# Side-chain edits in a nanobody directed at a HigA-family antidote protein

The target is an addiction module antidote protein of the HigA family from Bacillota, or possibly one domain of it.

Target sequence: MLHRENQTKQYHTSSAADLLKEVMDYYDITQADLAERIGVSQKNISDILNRKRYLTEVLVIRIEKVMGISSKLLLSLDSNYKLQLAEQDSNTTTET

Starting nanobody, numbered sequentially along its chain: EVQLVESGGGLVQAGGSLRLSCVASGITSSMILMAWYRQPPGNERDWVATIFKDRTYYADSVKGRFTVSRDNAKNTLYLQMNSLEPEDTATYYCWDWSNRIWGQGTLVTVSS

The predicted pose of the binder on its target:
């Protein structure tokens, strides 16, 4: 839902990357540590956290097993985030 | 040494409501990232809701019907369950990410 004058739009809902970044920051988990724990390159993690790539189903399952953060939560966040971006593009192609 | 104890489960008719509690005890405040899961009889544990700081997240199957909240003064996590359906029948567990512990579970049975 957009809310400015008569329509306001928060540009985002939290993506899975946003949640992961906040949890990692709060608990001082480095990108290198996460990458090692889930068996991927640090570049892969960096790309995910910088929204260059989305988490795959395989990776969210690995994250859940290693960190205990629900894979369904992570997938739901990215699904809503992608939907938000698509709605933003159709509604605000003339804005930022 | 953090312990989580769920309570509030029971038998309820479809359309009814229940409020579950998860009381955390222990030395450290660890209520920052917590979740509710449920395990239906004979099935895997399934995610229900998460609270991180002051933000809440819900599985699609419960969105609009369930509300998670926290009372930091009582070290208690709540799950308000409204409009219960037989498919909500499960043992409900709380999960604390900081200490990586589960509660013992509380059984919710929803009859038609």
């Amino acid at each position: 839902m957009l809310h400015r004058e008569n329509q306001t739009k928060q540009y985002h809902t939290s993506s899975a990357a946003d949640l992961l970044k906040e949890v990692m920051d709060y608990y001082d988990i480095t990108q290198a540590d996460l990458a090692e724990r889930i068996g991927v390159s640090q570049k892969n993690i960096s790309d995910i956290l910088n929204r260059k790539r989305y988490l795959t189903e395989v990776l969210v399952i690995r994250i859940e097993k290693v960190m205990g953060i629900s894979s369904k939560l992570l997938l739901s966040l990215d699904s809503n985030y992608k939907l938000q971006l698509a709605e933003q593009d159709s509604n605000t192609t003339t804005e930022t | 040494e953090v312990q989580l104890v769920e309570s509030g489960g029971g038998l309820v008719q479809a359309g009814g409501s229940l409020r579950l509690s998860c009381v955390a005890s222990g030395i450290t405040s660890s209520m920052i990232l917590m979740a509710w899961y449920r395990q239906p009889p004979g099935n895997e544990r399934d995610w229900v809701a998460t609270i991180f700081k002051d933000r809440t997240y819900y599985a699609d199957s419960v969105k609009g019907r369930f509300t998670v909240s926290r009372d930091n003064a009582k070290n208690t996590l709540y799950l308000q369950m409204n409009s219960l359906e037989p498919e909500d029948t499960a043992t409900y567990y709380c999960w604390d990410w900081s200490n990586r512990i589960w509660g013992q579970g509380t059984l919710v049975t929803v009859s038609s």

All structures and effects on binding described here are computed estimates, and none has been measured.

1. Incorporating the edit of tyrosine 57 to valine, in the binder's CDR2, is predicted to reduce affinity. Tyr57 lies against the target's helical residues Leu73 and Leu77, whereas the valine variant cannot be placed reliably on the target. A short, branched side chain probably fails to cover these leucines as the ring does. The starting design remains the parent sequence.

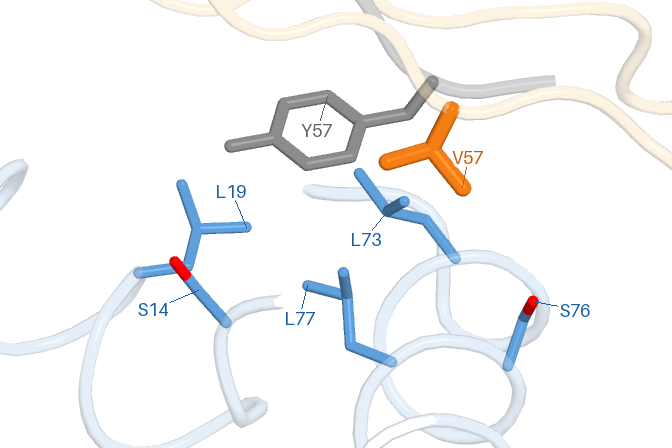
Tyrosine 57 to valine near the target's Leu19, Leu73 and Leu77, with the old side chain gray, the new one orange and target residues blue. In every panel, a dashed line is a polar contact in that particular model; the text counts only contacts that most of the models share.

2. In terms of predicted binding, editing isoleucine 32 to valine in CDR1 leaves the binder on par with the parent sequence. Both side chains rest on the target's Tyr26, so the methyl group that is removed appears dispensable. The edit is not retained.

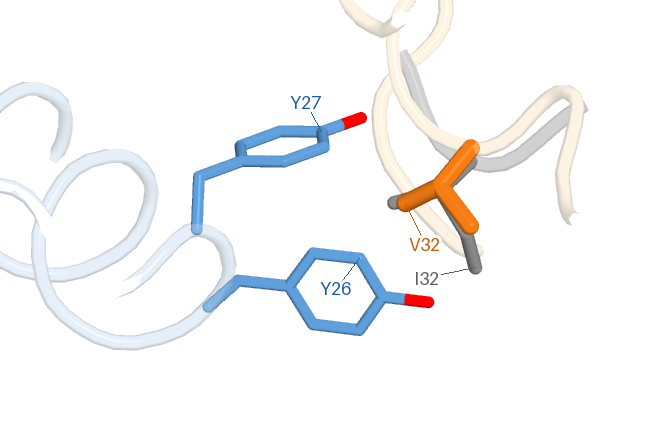
Isoleucine 32 to valine, beside the target's Tyr26 and Tyr27.

3. The computed binding call for leucine 33 to tyrosine, also in CDR1, is a gain. Leu33 touches the target's Val23, and Tyr33 keeps that contact while extending to Ile69 in a target loop. The larger ring plausibly bridges these nonpolar side chains and buries more surface. This variant becomes the parent sequence.

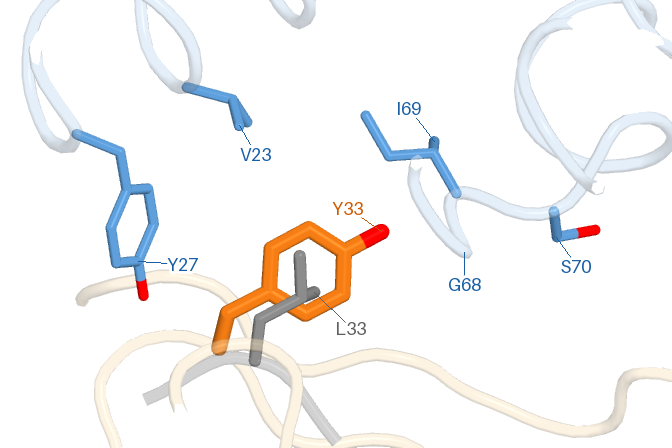
Leucine 33 to tyrosine, among the target's Val23, Tyr27 and Ile69.

4. Once arginine 55 is edited to tyrosine in CDR2, the nanobody is expected to bind neither more tightly nor more weakly. The salt bridge from Arg55 to the target's Glu22 disappears, but Tyr55 meets the target's Tyr11 and the binder's Tyr57 gains contact with the target's Leu19. The new packing may offset the lost charge pair. The parent sequence stands.

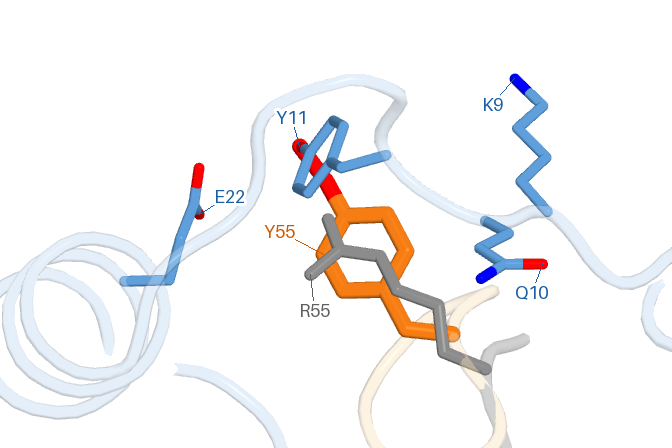
Arginine 55 to tyrosine, with the target's Tyr11 and Glu22.

5. This variant combines phenylalanine 52 to aspartate, lysine 53 to asparagine and tyrosine 57 to tryptophan in CDR2 with serine 98 to leucine in CDR3. The predicted verdict is a large loss, with no dependable model of the complex. In the parent sequence, Phe52 covers the target's Leu19, Glu22 and Val23, Lys53 pairs with Glu22, Tyr57 lies on Leu73 and Leu77, and Ser98 hydrogen-bonds to Tyr27. Adding a negative charge near Glu22 while removing a positive one could be costly, but no single edit can be blamed. All are discarded.

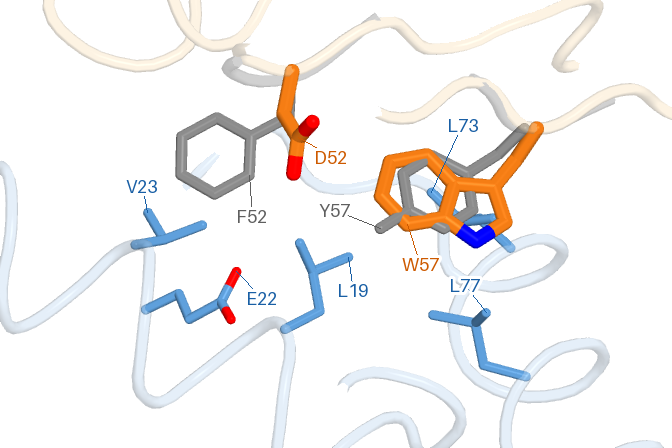
Tyrosine 57 to tryptophan and phenylalanine 52 to aspartate, near the target's Leu19, Glu22, Val23, Leu73 and Leu77.

6. In silico, isoleucine 32 to leucine should lower affinity sharply. Ile32 sits against the target's Tyr26, while the leucine variant has no well-defined bound arrangement. The two residues are isomers, so branching may matter, although the contacts do not explain so large an effect. Isoleucine is kept.

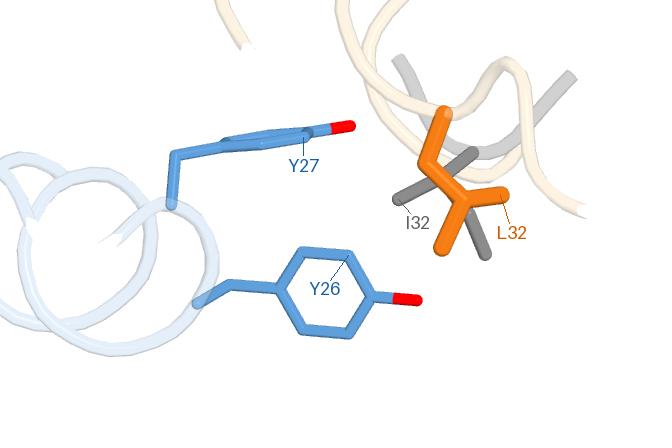
Isoleucine 32 to leucine, next to the target's Tyr26 and Tyr27.

7. Incorporating isoleucine 32 to tryptophan is expected to reduce affinity. Trp32 still contacts the target's Tyr26, but the binder's Trp97 loses its hydrogen bond to the backbone of the target's Met67, and the binder's Ser98 no longer packs against the target's Tyr27. The indole may disturb the seating of CDR3, though bulk alone cannot be the rule here, since the smaller leucine fares worse. The edit is dropped.

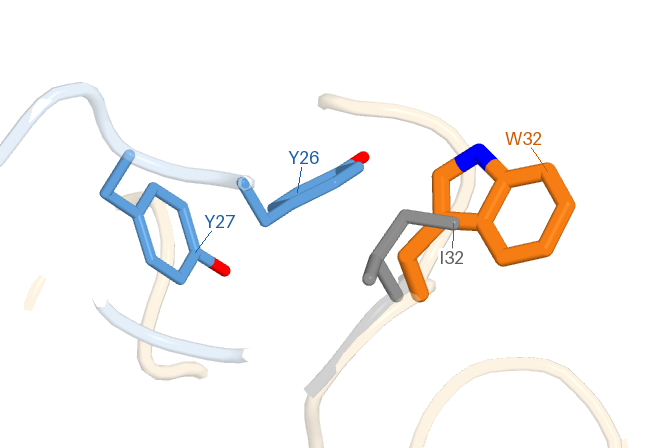
Isoleucine 32 to tryptophan, alongside the target's Tyr26 and Tyr27.

8. In terms of modelled binding, threonine 50 to isoleucine in CDR2 makes the binder inferior to the parent sequence. Either residue touches the target's Leu73, so the contacts offer no explanation. A more hydrophobic side chain is not automatically a better partner for a leucine, and threonine stays.

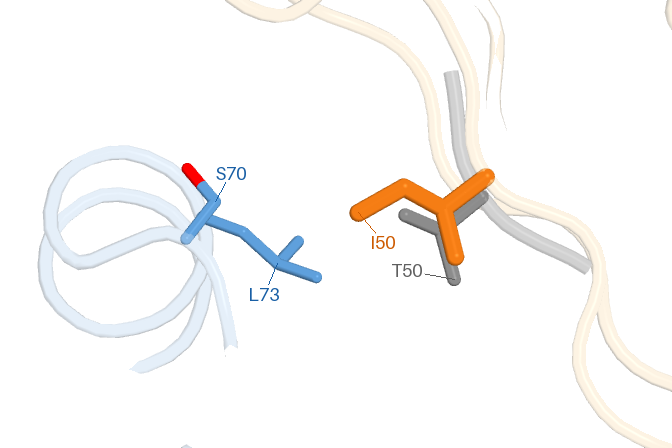
Threonine 50 to isoleucine, with the target's Ser70 and Leu73.

9. The predicted binding call for phenylalanine 52 to isoleucine is a large loss. Phe52 spreads across Leu19, Glu22 and Val23 on a target helix, and the isoleucine variant yields no trustworthy complex. A compact aliphatic group presumably cannot replace the broad face of the ring. The parent sequence is unchanged.

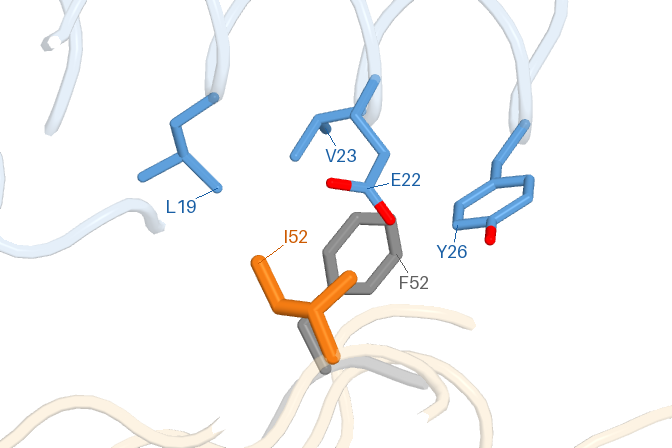
Phenylalanine 52 to isoleucine, facing the target's Leu19, Glu22, Val23 and Tyr26.

10. Once phenylalanine 52 is edited to tyrosine, the nanobody is predicted to become a much weaker binder, and its position on the target is again uncertain. Only a hydroxyl is added, so aromaticity is not sufficient. That polar group may lack room or a hydrogen-bond partner near the target's Leu19 and Val23. This edit is also set aside.

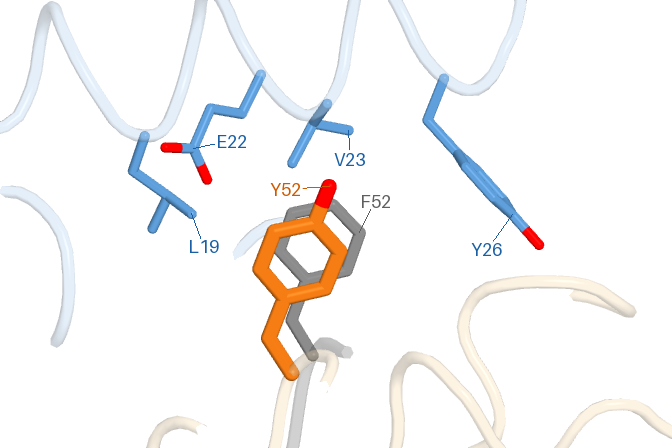
Phenylalanine 52 to tyrosine, by the target's Leu19, Glu22, Val23 and Tyr26.

11. For phenylalanine 52 to leucine, the computed verdict is a loss. Leu52 holds on to the target's Leu19 but gives up Glu22 and Val23, and the binder's Tyr33 also loses the target's Val23. Although leucine is less damaging than isoleucine or tyrosine, the series suggests that the site needs a flat, wholly nonpolar ring. Phe52 is retained.

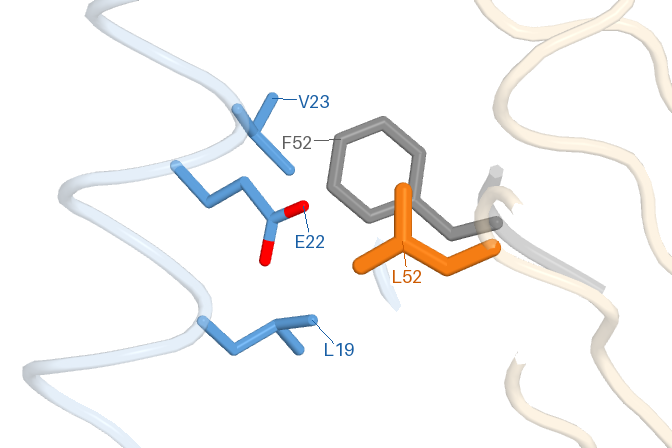
Phenylalanine 52 to leucine, with the target's Leu19, Glu22 and Val23.

12. In silico, tryptophan 97 to phenylalanine in CDR3 should raise affinity substantially. Trp97 contacts the target's Val23, Tyr27, Ile29, Met67, Gly68 and Ile69 and hydrogen-bonds to the Met67 backbone. Phe97 forfeits that bond and the Ile29 contact but preserves the rest. The smaller ring may settle more comfortably between helix and loop, although the contacts themselves do not account for the gain. This variant becomes the parent sequence.

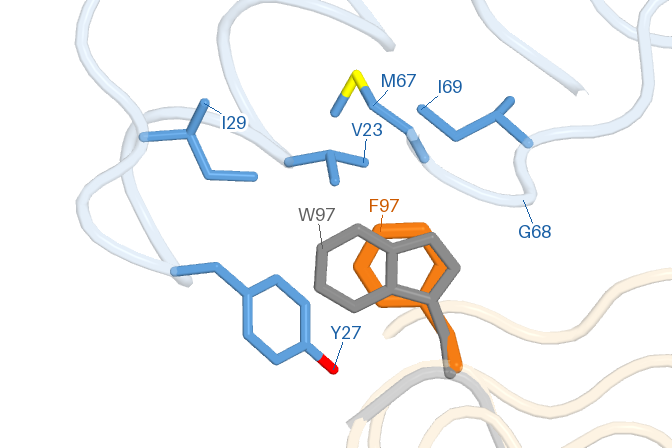
Tryptophan 97 to phenylalanine, amid the target's Val23, Tyr27, Ile29, Met67, Gly68 and Ile69.

13. Incorporating tyrosine 33 to tryptophan, tyrosine 57 to leucine, phenylalanine 97 to serine and serine 98 to arginine together is predicted to reduce affinity greatly. No convincing complex emerges. The edits alter the side chains that meet the target's Val23 and Ile69, its Leu73 and Leu77, and the surface around its Tyr27 and Met67. Removing the rings at binder positions 57 and 97 may strip away too much packing, but the effects cannot be separated. None is carried forward.

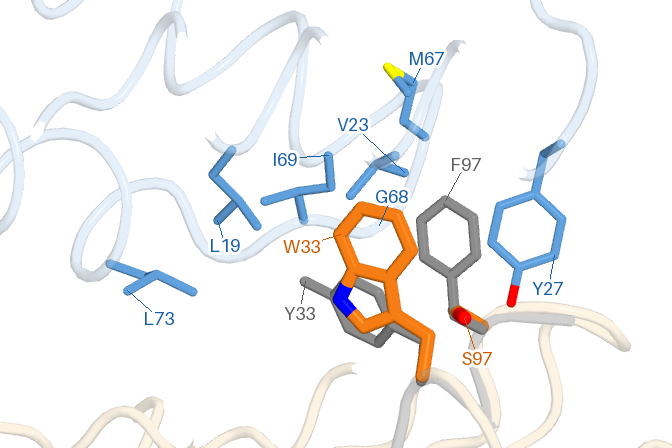
Tyrosine 33 to tryptophan and phenylalanine 97 to serine, laid onto the parent sequence's pose near the target's Val23, Tyr27, Met67 and Ile69.

14. In terms of expected binding, serine 98 to aspartate leaves the binder level with the parent sequence. Asp98, like Ser98, touches and hydrogen-bonds to the target's Tyr27, while the binder's Phe97 loses contact with the target's Gly68. Either small polar side chain seems able to partner the tyrosine, and serine is kept.

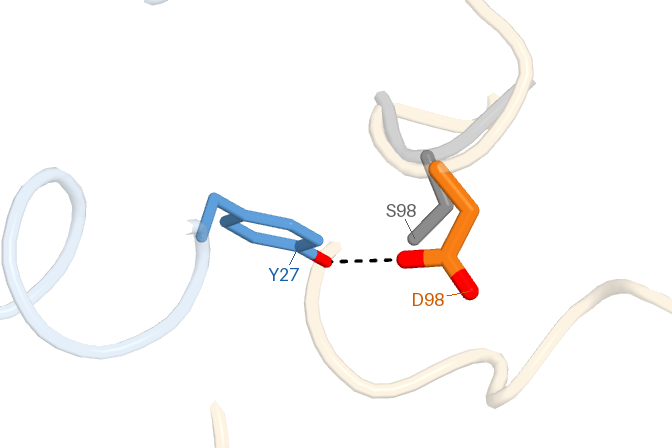
Serine 98 to aspartate, beside the target's Tyr27.

15. The computed binding call for isoleucine 32 to alanine, tyrosine 33 to phenylalanine, phenylalanine 97 to arginine and arginine 100 to tryptophan, made together, is a gain. In CDR1, Ala32 still touches the target's Tyr26, and Phe33 adds the target's Tyr27 to Val23 and Ile69. In CDR3, Arg97 keeps the target's Tyr27 and Met67, releases Val23, Gly68 and Ile69, and makes the hydrogen bond to the Met67 backbone formerly supplied by Arg100. Trp100 now covers the target's Val66, Met67 and Gly68, where Arg100 reached only Met67. The target's Tyr26 also gains a hydrogen bond from the binder's Ser30 and contact with its Phe52. Positions 97 and 100 appear to trade polar and aromatic roles, but no edit can be credited alone. All pass into the parent sequence.

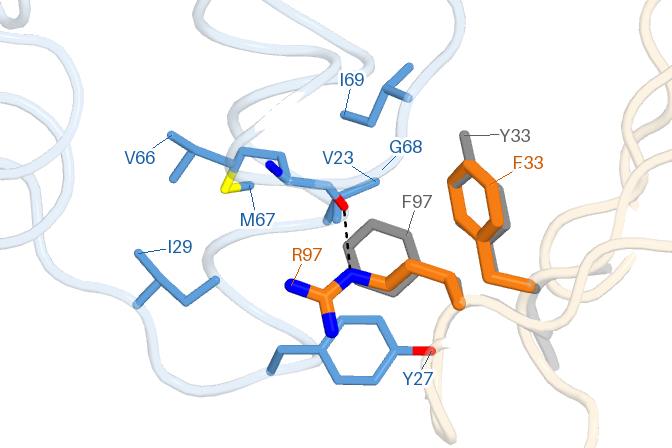
Phenylalanine 97 to arginine and tyrosine 33 to phenylalanine, with the target's Val23, Tyr27, Met67 and Ile69.

16. Once phenylalanine 33 is edited to arginine, the nanobody is predicted to become a far weaker binder, with no reliable placement on the target. Phe33 lies among the target's Val23, Tyr27 and Ile69, where a charged group would probably be buried without a counter-charge. The edit is not retained.

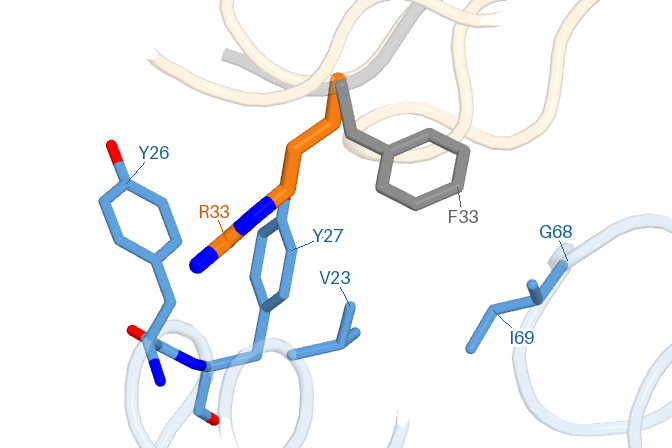
Phenylalanine 33 to arginine, laid onto the parent sequence's pose near the target's Val23, Tyr27 and Ile69.

The best design overall is variant 15, which differs from the start by Ala32, Phe33, Arg97 and Trp100. It is predicted to bind far better than the starting nanobody, and its interface is modelled with confidence.

Final sequence: EVQLVESGGGLVQAGGSLRLSCVASGITSSMAFMAWYRQPPGNERDWVATIFKDRTYYADSVKGRFTVSRDNAKNTLYLQMNSLEPEDTATYYCWDRSNWIWGQGTLVTVSS

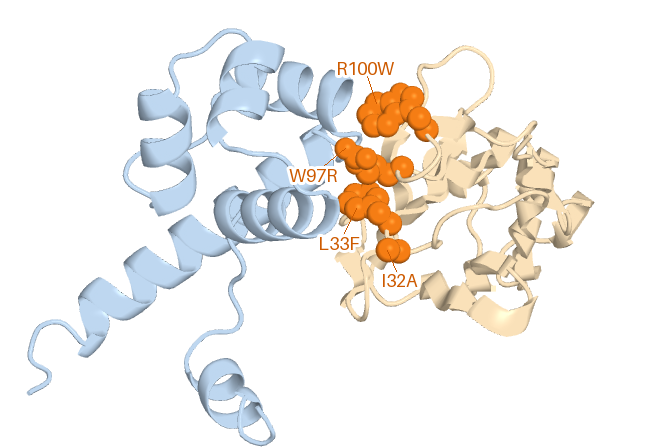
The final complex, with the target pale blue, the binder pale orange and side chains that differ from the start as orange spheres.

For this target, the predictions favor aromatic side chains over its nonpolar patches: phenylalanine at binder position 52 against the target's Leu19 and Val23, phenylalanine or tyrosine at 33 against Val23 and Ile69, and tyrosine at 57 against Leu73 and Leu77. At 97, phenylalanine is preferred to tryptophan. Arginine also serves there, bonding to the target's Met67 backbone, but is seen only in a combination that includes Trp100. Position 32 accepts isoleucine or valine, or alanine in that same combination, while 50 prefers threonine to isoleucine and 98 takes serine or aspartate.

Around this core, the binder's Lys53 and Arg55 pair with the target's Glu22, although Arg55 is replaceable by tyrosine. The binder's Asp46, Trp47 and Trp95, none of them varied, engage the target from Gly68 to Leu73, including a salt bridge from Asp46 to Lys72. The predictions argue against arginine at binder position 33, leucine or tryptophan at 32, valine at 57, and even conservative replacements of Phe52.